# Reshaping a minibinder against a chagasin domain protein

The target is the proteinase inhibitor I42 chagasin domain-containing protein from Eubacteriales.

Target sequence: MINYVFVNDLIEIQLEEPPNNRKWELDLPRGFQTIKGSYNPNGYTLIRKWVIQPLVPGEFTIYCYYRQLCCGNPIVETRAYRIIVQ

Starting minibinder: VSKSELRRYLKLYENMLKSMEESGSDEHHIYIGPYLIFDDNGNPVIPRGEFRPIRKSELRDLIARIRAVLA

Co-folded model of the target and the binder:
Amino acid sequence: MINYVFVNDLIEIQLEEPPNNRKWELDLPRGFQTIKGSYNPNGYTLIRKWVIQPLVPGEFTIYCYYRQLCCGNPIVETRAYRIIVQ
Amino acid sequence: VSKSELRRYLKLYENMLKSMEESGSDEHHIYIGPYLIFDDNGNPVIPRGEFRPIRKSELRDLIARIRAVLA
């Protein structure tokens, strides 16, 4: 699935992060900035969120890595989001 | 939102709908927001503050409404 946005649009990424000693990492490409990130470990939903903003047009893939927090931090899951910025 | 801006949004939304149809997907973990809406006076506006996924049927309806305004 390809996501289409304009330059300067706001994009929110939401990923489930139960309290299981694992954490999502955002690998943001050049040409994007992070506006904010949030996670409430005492919250009901346990969702990791980032709000990001493309600054230049182009074709990008945003990777998120789900890592174990111990044992050399191996990646246990990867999400990839294809984005065309106009 | 001007007619020039509406034409830009129409093209963007048409491309997004095509991508949804080709992938067979109606769901995302990524939320682009907010989508253009029409206010109580029928004016196209970008509402503040809400990120939610748009369903394929909602996107089709939005595209049809924009086309009607531009016709």

Nothing here was measured in the lab: every structure and every effect on binding is a model's prediction.

## 1. Candidate R8F/I32V

R8F/I32V ranks far lower than the starting design, which remains the template. Originally, Arg8 in the binder's first helix lies against the target's Phe6, and Ile32 in its first strand touches the target's Val5. The swaps remove a charge and shorten a hydrophobic side chain. The candidate has no reliable modelled pose, and neither swap can be singled out.

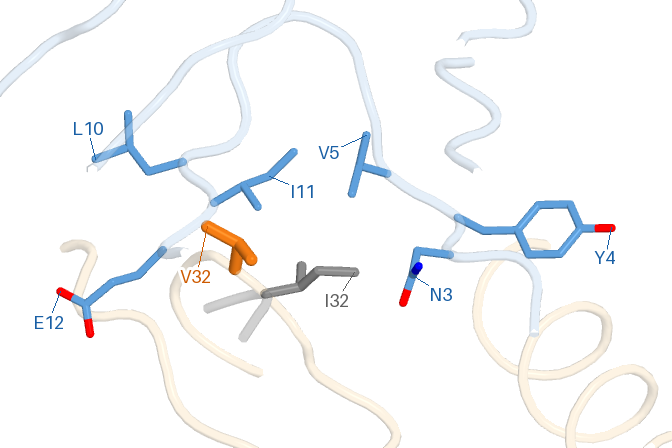
I32V overlaid on the earlier pose near target Val5, Leu10 and Ile11, with the old side chain gray, the new one orange and target residues blue. Throughout, dashed lines are the polar contacts of just the one model drawn; the description keeps to bonds found in a majority of the models.

## 2. Candidate G33Y

With G33Y, predicted binding is essentially unchanged, so the template stays. Gly33, in the first strand, only grazes the target's Leu10, whereas tyrosine rests against it and makes a backbone hydrogen bond to it. The binder's Pro34 also reaches target Asp9, but its His29 loses a hydrogen bond to target Arg79. The gains and the loss may cancel.

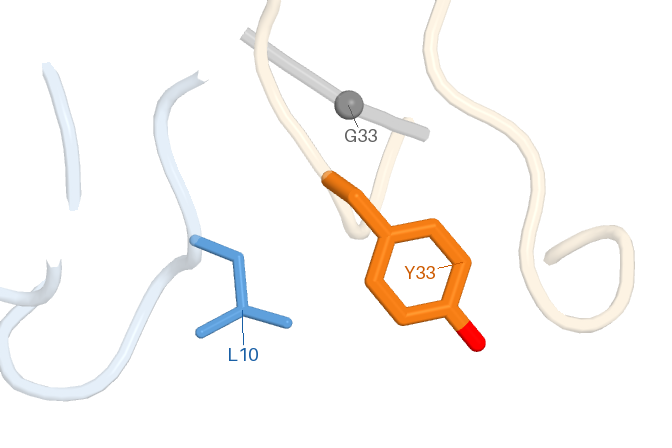
G33Y beside the target's Leu10.

## 3. Candidate Y31R/D40K

Y31R/D40K is predicted to bind more tightly and becomes the template. Tyr31, in the first strand, pairs its backbone with the target's Glu12 and leans on Gln14. Arginine keeps both interactions and adds side-chain packing and a salt bridge with Glu12, although the bond from binder His29 to target Arg79 is lost.

Loop position 40 has no lasting target contact as aspartate or lysine. The new charge pair is therefore the likelier source of the gain, though it is not tested alone.

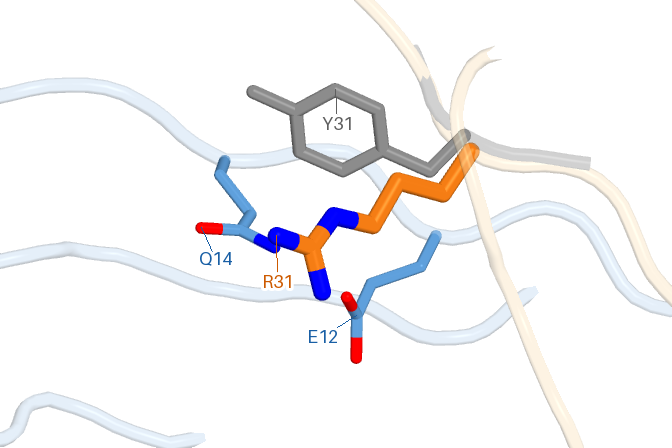
Y31R with target residues Glu12 and Gln14.

## 4. Candidate N15H/G33P

N15H/G33P ranks far below the template and is dropped. Helix position 15 touches the target's Tyr4 as either asparagine or histidine. In the current template, Gly33 makes a backbone hydrogen bond with target Leu10. Proline touches Leu10 but loses that bond, and the binder's Ile30 picks up target Ile83. Proline has no backbone NH to donate and may disrupt the strand pairing, though the histidine could share the blame.

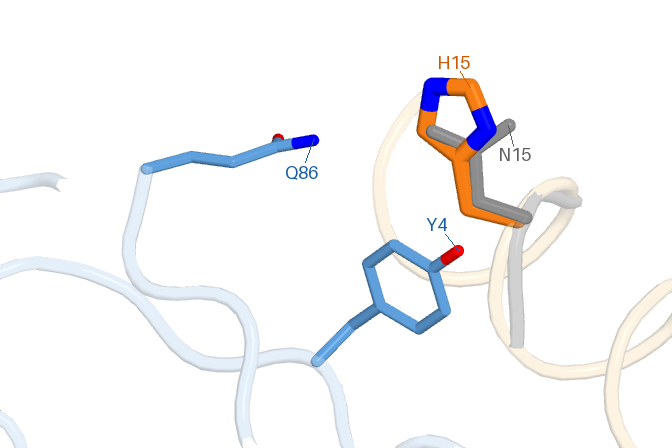
N15H near the target's Tyr4 and Gln86.

## 5. Candidate L12S/I30G

Predicted binding is much weaker for L12S/I30G, and the template is kept. Leu12, in the helix, sits against the target's Tyr4, Val5, Phe6 and Gln86. Ile30, in the loop before the first strand, nestles among target Asn3, Ile11, Ile13 and Tyr81. Serine and glycine strip hydrophobic bulk from both patches, which plausibly explains why no convincing complex is modelled.

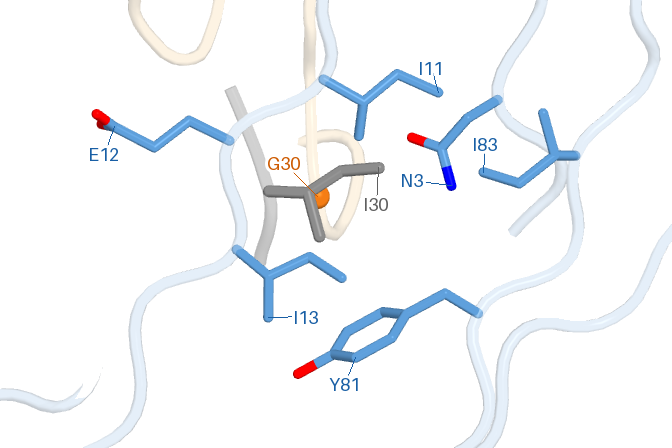
I30G overlaid on the earlier pose, among target Asn3, Ile11, Ile13, Tyr81 and Ile83.

## 6. Candidate R8F/Y9G

The pair R8F/Y9G also ranks far lower and is set aside. The binder's Arg8 and Tyr9 both contact the target's Phe6, but after the swaps the model cannot place the binder with confidence. Glycine removes an aromatic ring and tends to destabilize helices. R8F has now appeared in two poor candidates, each time with another swap, so its own effect is unknown.

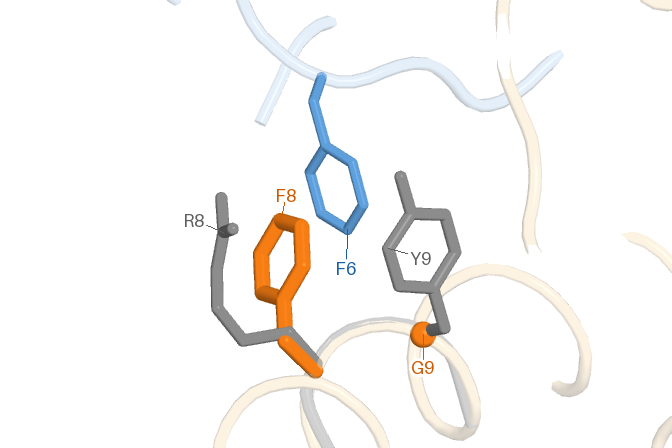
R8F/Y9G overlaid on the earlier pose beside target Phe6.

## 7. Candidate I32N

I32N is predicted to bind more weakly, leaving the template in place. Asparagine still touches the target's Val5, as isoleucine does. However, the binder's Gly33 loses its backbone bond to target Leu10 and its Met16 leaves target Tyr4, while its Ile30 gains target Ile83. A polar residue with little preference for strands probably supports this region less well than a branched hydrophobic one.

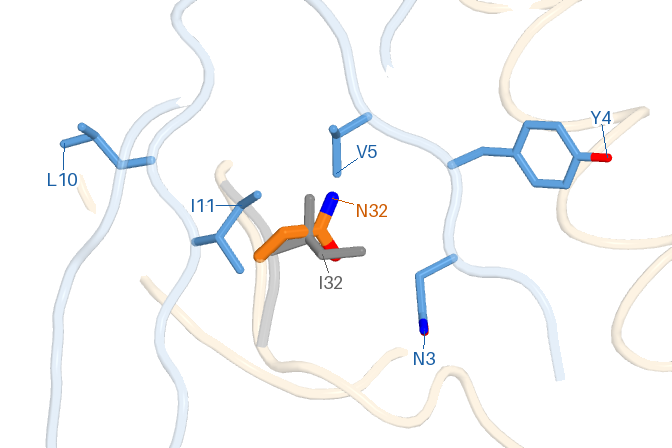
I32N near target Val5, Leu10 and Ile11.

## 8. Candidate L12F

On its own, L12F ranks far lower and is not kept. Leucine fits against the target's Tyr4, Val5, Phe6 and Gln86, while the phenylalanine candidate yields no trustworthy pose. Both side chains are hydrophobic, so shape appears to matter here: a larger, rigid ring may not fit where leucine does.

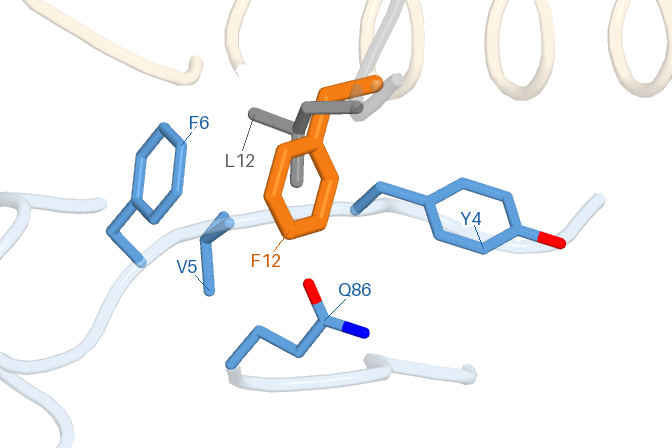
L12F with target Tyr4, Val5, Phe6 and Gln86.

## 9. Candidate L12Q/E27R

For L12Q/E27R, the model predicts much weaker binding, and the template stands. Glutamine puts a polar amide where Leu12 meets the largely hydrophobic patch around target Val5. Arginine reverses the charge of loop residue Glu27, which only brushes target Met1. No dependable pose emerges. Losing the well-packed leucine seems the likelier cause, but the swaps are not separated.

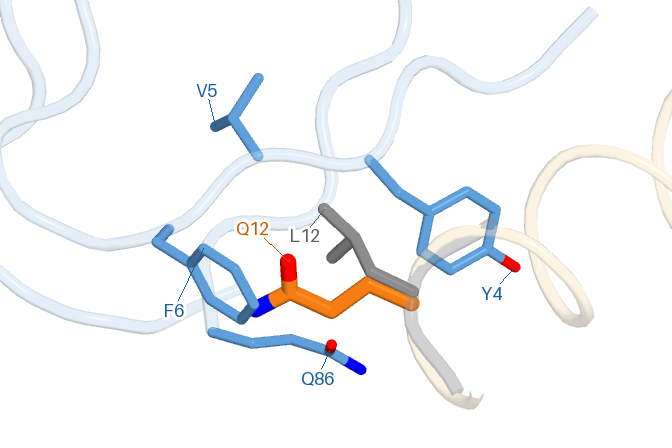
L12Q overlaid on the earlier pose near target Tyr4, Val5, Phe6 and Gln86.

## 10. Candidate I30M

I30M ranks lower than the template and is discarded. Methionine keeps isoleucine's contacts with the target's Ile11, Ile13 and Tyr81, and trades Asn3 for Ile83. That modest change does not clearly explain the drop. Compact, branched isoleucine may fill the site more snugly than flexible methionine.

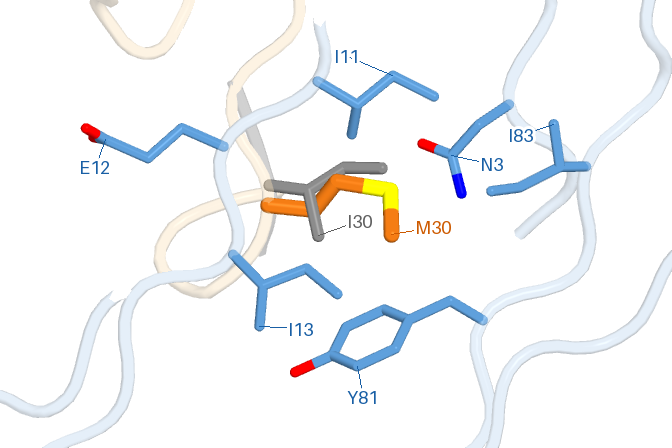
I30M among target Asn3, Ile11, Ile13, Tyr81 and Ile83.

## 11. Candidate H28T

H28T is predicted to bind more tightly and is carried forward. In the template, loop residue His28 touches the target's Met1 and hydrogen bonds to Asn3. Threonine keeps only the Met1 contact, and the binder's Ile32 slips away from target Val5.

In exchange, binder Met16 reaches target Met1 and Asn3, and binder Ser25 also meets Met1. The smaller side chain may let the helix and loop settle around the target's N-terminus, so a swap can give up a hydrogen bond and still come out ahead.

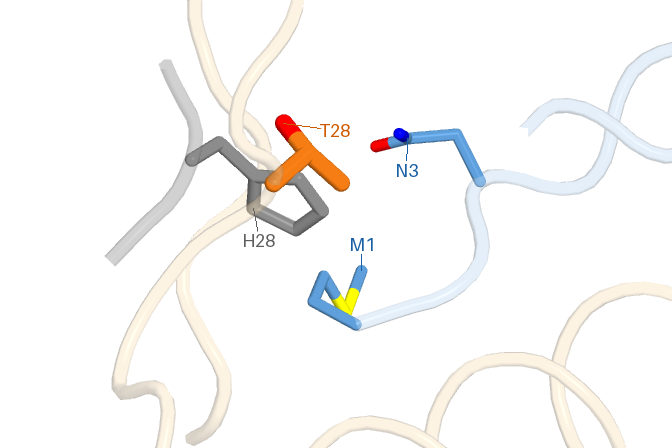
H28T beside target Met1 and Asn3.

## 12. Candidate H29D

H29D ranks higher still and becomes the new template. Loop residue His29 contacts the target's Met1 and Tyr81 and bonds to Asn3 through its own backbone. Aspartate gives up Met1, stays against Tyr81 and hydrogen bonds to Asn3 with its side chain. A short carboxylate is a good hydrogen bond acceptor and seems well placed for this partner.

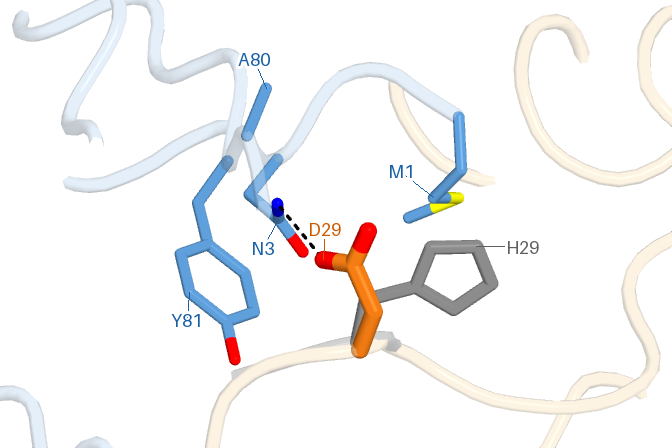
H29D with target Met1, Asn3, Ala80 and Tyr81.

## 13. Candidate D29E

Lengthening that side chain with D29E weakens predicted binding, so Asp29 stays. Glutamate touches the target's Met1 and Tyr81 but loses the hydrogen bond to Asn3. Since the charge is the same, the result suggests that aspartate's advantage lies in its reach and geometry.

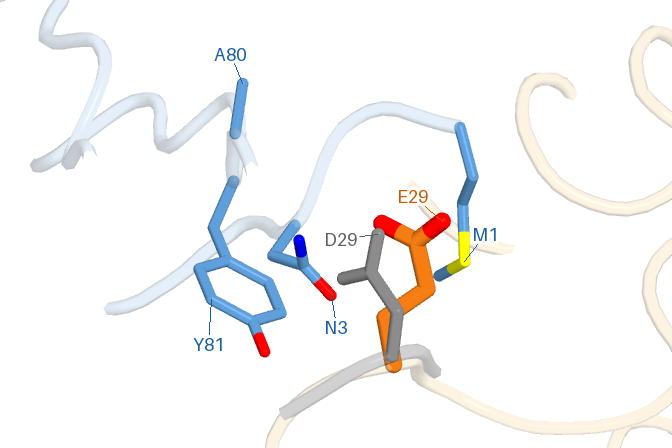
D29E with target Met1, Asn3, Ala80 and Tyr81.

## 14. Candidate K18R

K18R ranks about level with the template and is not adopted. Neither lysine nor arginine at this helix position makes a persistent contact with the target. Exchanging one positive side chain for another away from the interface would be expected to matter little.

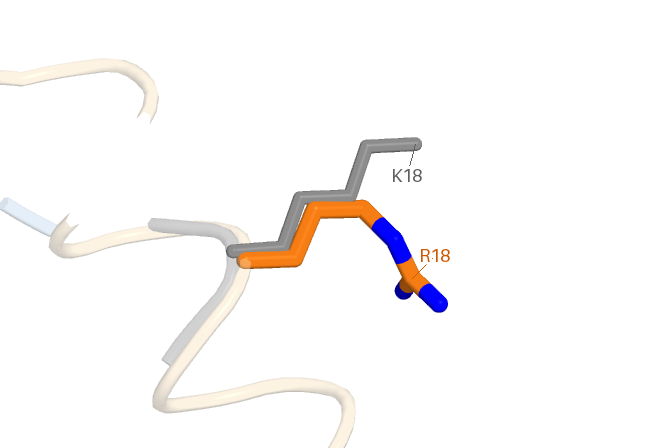
K18R, with no target residue close enough to be drawn.

## 15. Candidate L12F/S19P

L12F/S19P is predicted to bind far more weakly, and the template is unchanged. This time Phe12 is modelled against the same target residues as leucine. Further along the helix, Ser19 touches target Ile2 and hydrogen bonds to its backbone, and proline does neither. Binder Met16 also loses target Asn3, and binder Ser23 loses target Met1. Proline may distort the helix, but L12F fared badly alone on an earlier template, so both swaps are suspect.

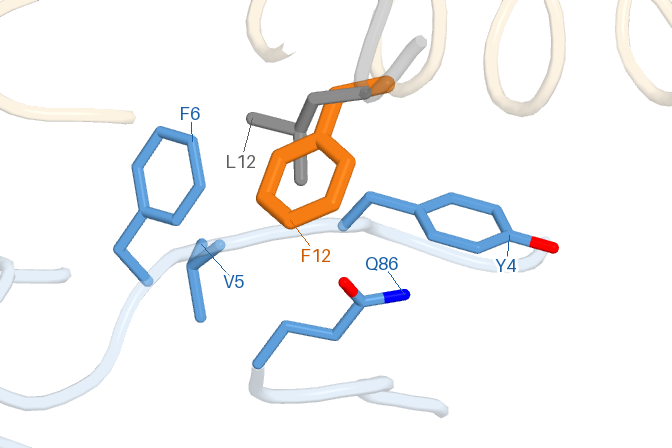
L12F near target Tyr4, Val5, Phe6 and Gln86.

## 16. Candidate D29W/R31M

Combining D29W/R31M gives a far lower rank, and neither swap is kept. In the template, Asp29 bonds to the target's Asn3, while Arg31 forms the salt bridge with Glu12 and a hydrogen bond to Gln14. Tryptophan and methionine remove both charged groups, and the binder's position becomes uncertain. The loss of these polar pairings is a plausible cause.

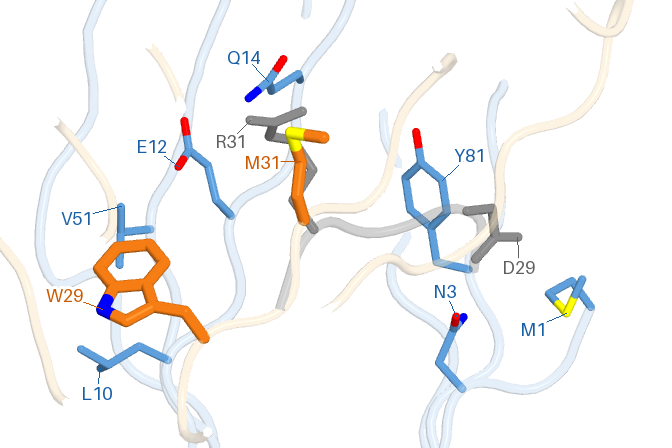
D29W/R31M near target Asn3, Glu12, Gln14 and Tyr81.

## 17. Candidate S23W/D29W

Much weaker binding is predicted for S23W/D29W, so the template holds. Helix position 23 touches the target's Met1 as serine or tryptophan. Trp29 also meets Met1, but it loses aspartate's contact with Tyr81 and bonds to Asn3 only through its backbone. The large rings may crowd the target's N-terminus, though their separate effects are unknown.

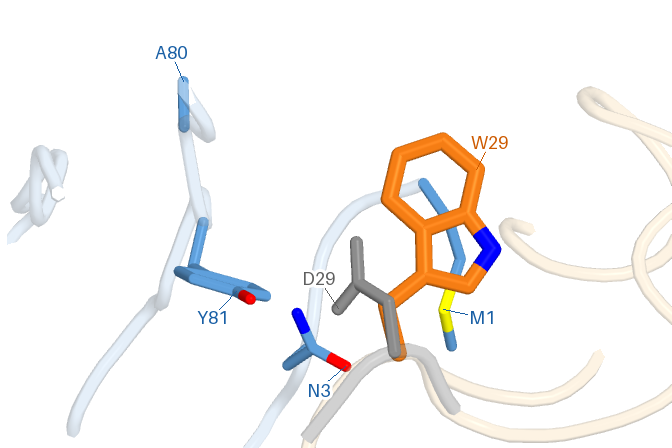
D29W with target Met1, Asn3, Ala80 and Tyr81.

## 18. Candidate P47V/F51P

P47V/F51P ranks higher and takes over as the template. Position 47, in the binder's third strand, has no sustained target contact before or after. Loop residue Phe51 lies against the target's Leu10, Ile11, Glu12 and Val51, whereas proline touches only Glu12.

Elsewhere, binder Ile32 regains target Val5 and binder Pro34 meets target Asp9, while Arg31 loses its hydrogen bond to target Gln14. The contacts do not readily explain the gain. Valine may suit the strand, or proline may stiffen the loop, but neither swap is tested alone.

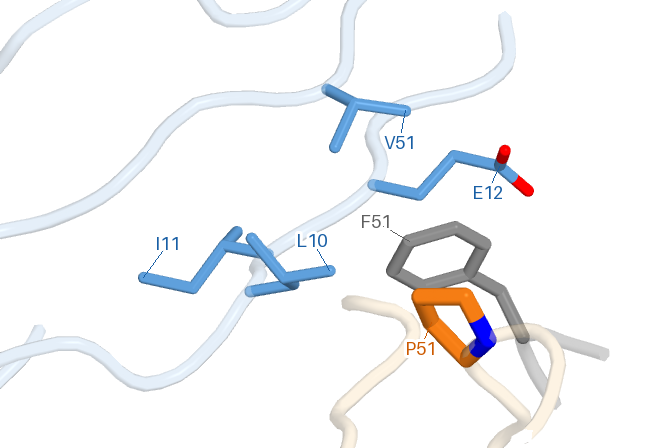
F51P near target Leu10, Ile11, Glu12 and Val51.

## The final design

The best design carries H28T/H29D/Y31R/D40K/P47V/F51P. It ranks far higher than the starting minibinder, and its interface is predicted with confidence.

Final sequence: VSKSELRRYLKLYENMLKSMEESGSDETDIRIGPYLIFDKNGNPVIVRGEPRPIRKSELRDLIARIRAVLA

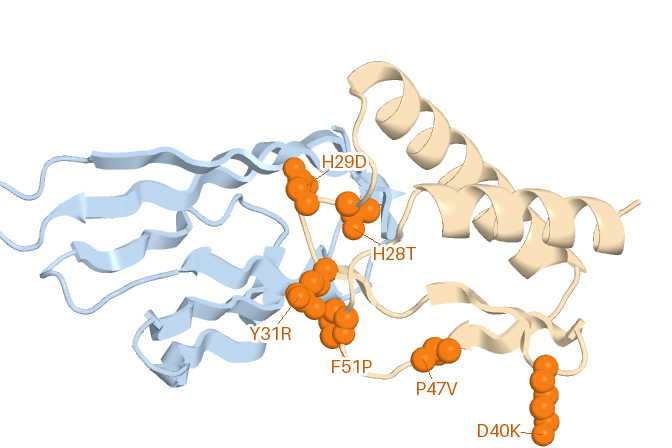
The final complex, with the target pale blue, the binder pale orange and side chains that differ from the start shown as orange spheres.

## What this target wants from a binder

The predictions favor a helix lying along the target's Met1 to Phe6. Binder Leu12 appears central, since every candidate that replaces it ranks far lower. Around it, Arg8 and Tyr9 cover target Phe6, Asn15 and Met16 meet Tyr4, and Ser19 bonds to the backbone of Ile2.

In the binder's loop, they favor a small threonine at 28 beside target Met1, a short aspartate at 29 to bond with Asn3, and isoleucine at 30 against Ile11, Tyr81 and Ile83. The following strand does best with Arg31 pairing with target Glu12, a hydrophobic Ile32 near Val5, and a residue at 33 whose backbone can bond to Leu10. A large aromatic at binder position 51 appears dispensable.

The single swaps argue against phenylalanine at 12, glutamate at 29, methionine at 30 and asparagine at 32. With less certainty, the paired swaps argue against proline at 19 or 33, glycine at 9 or 30, polar residues at 12, and tryptophans beside the target's N-terminus.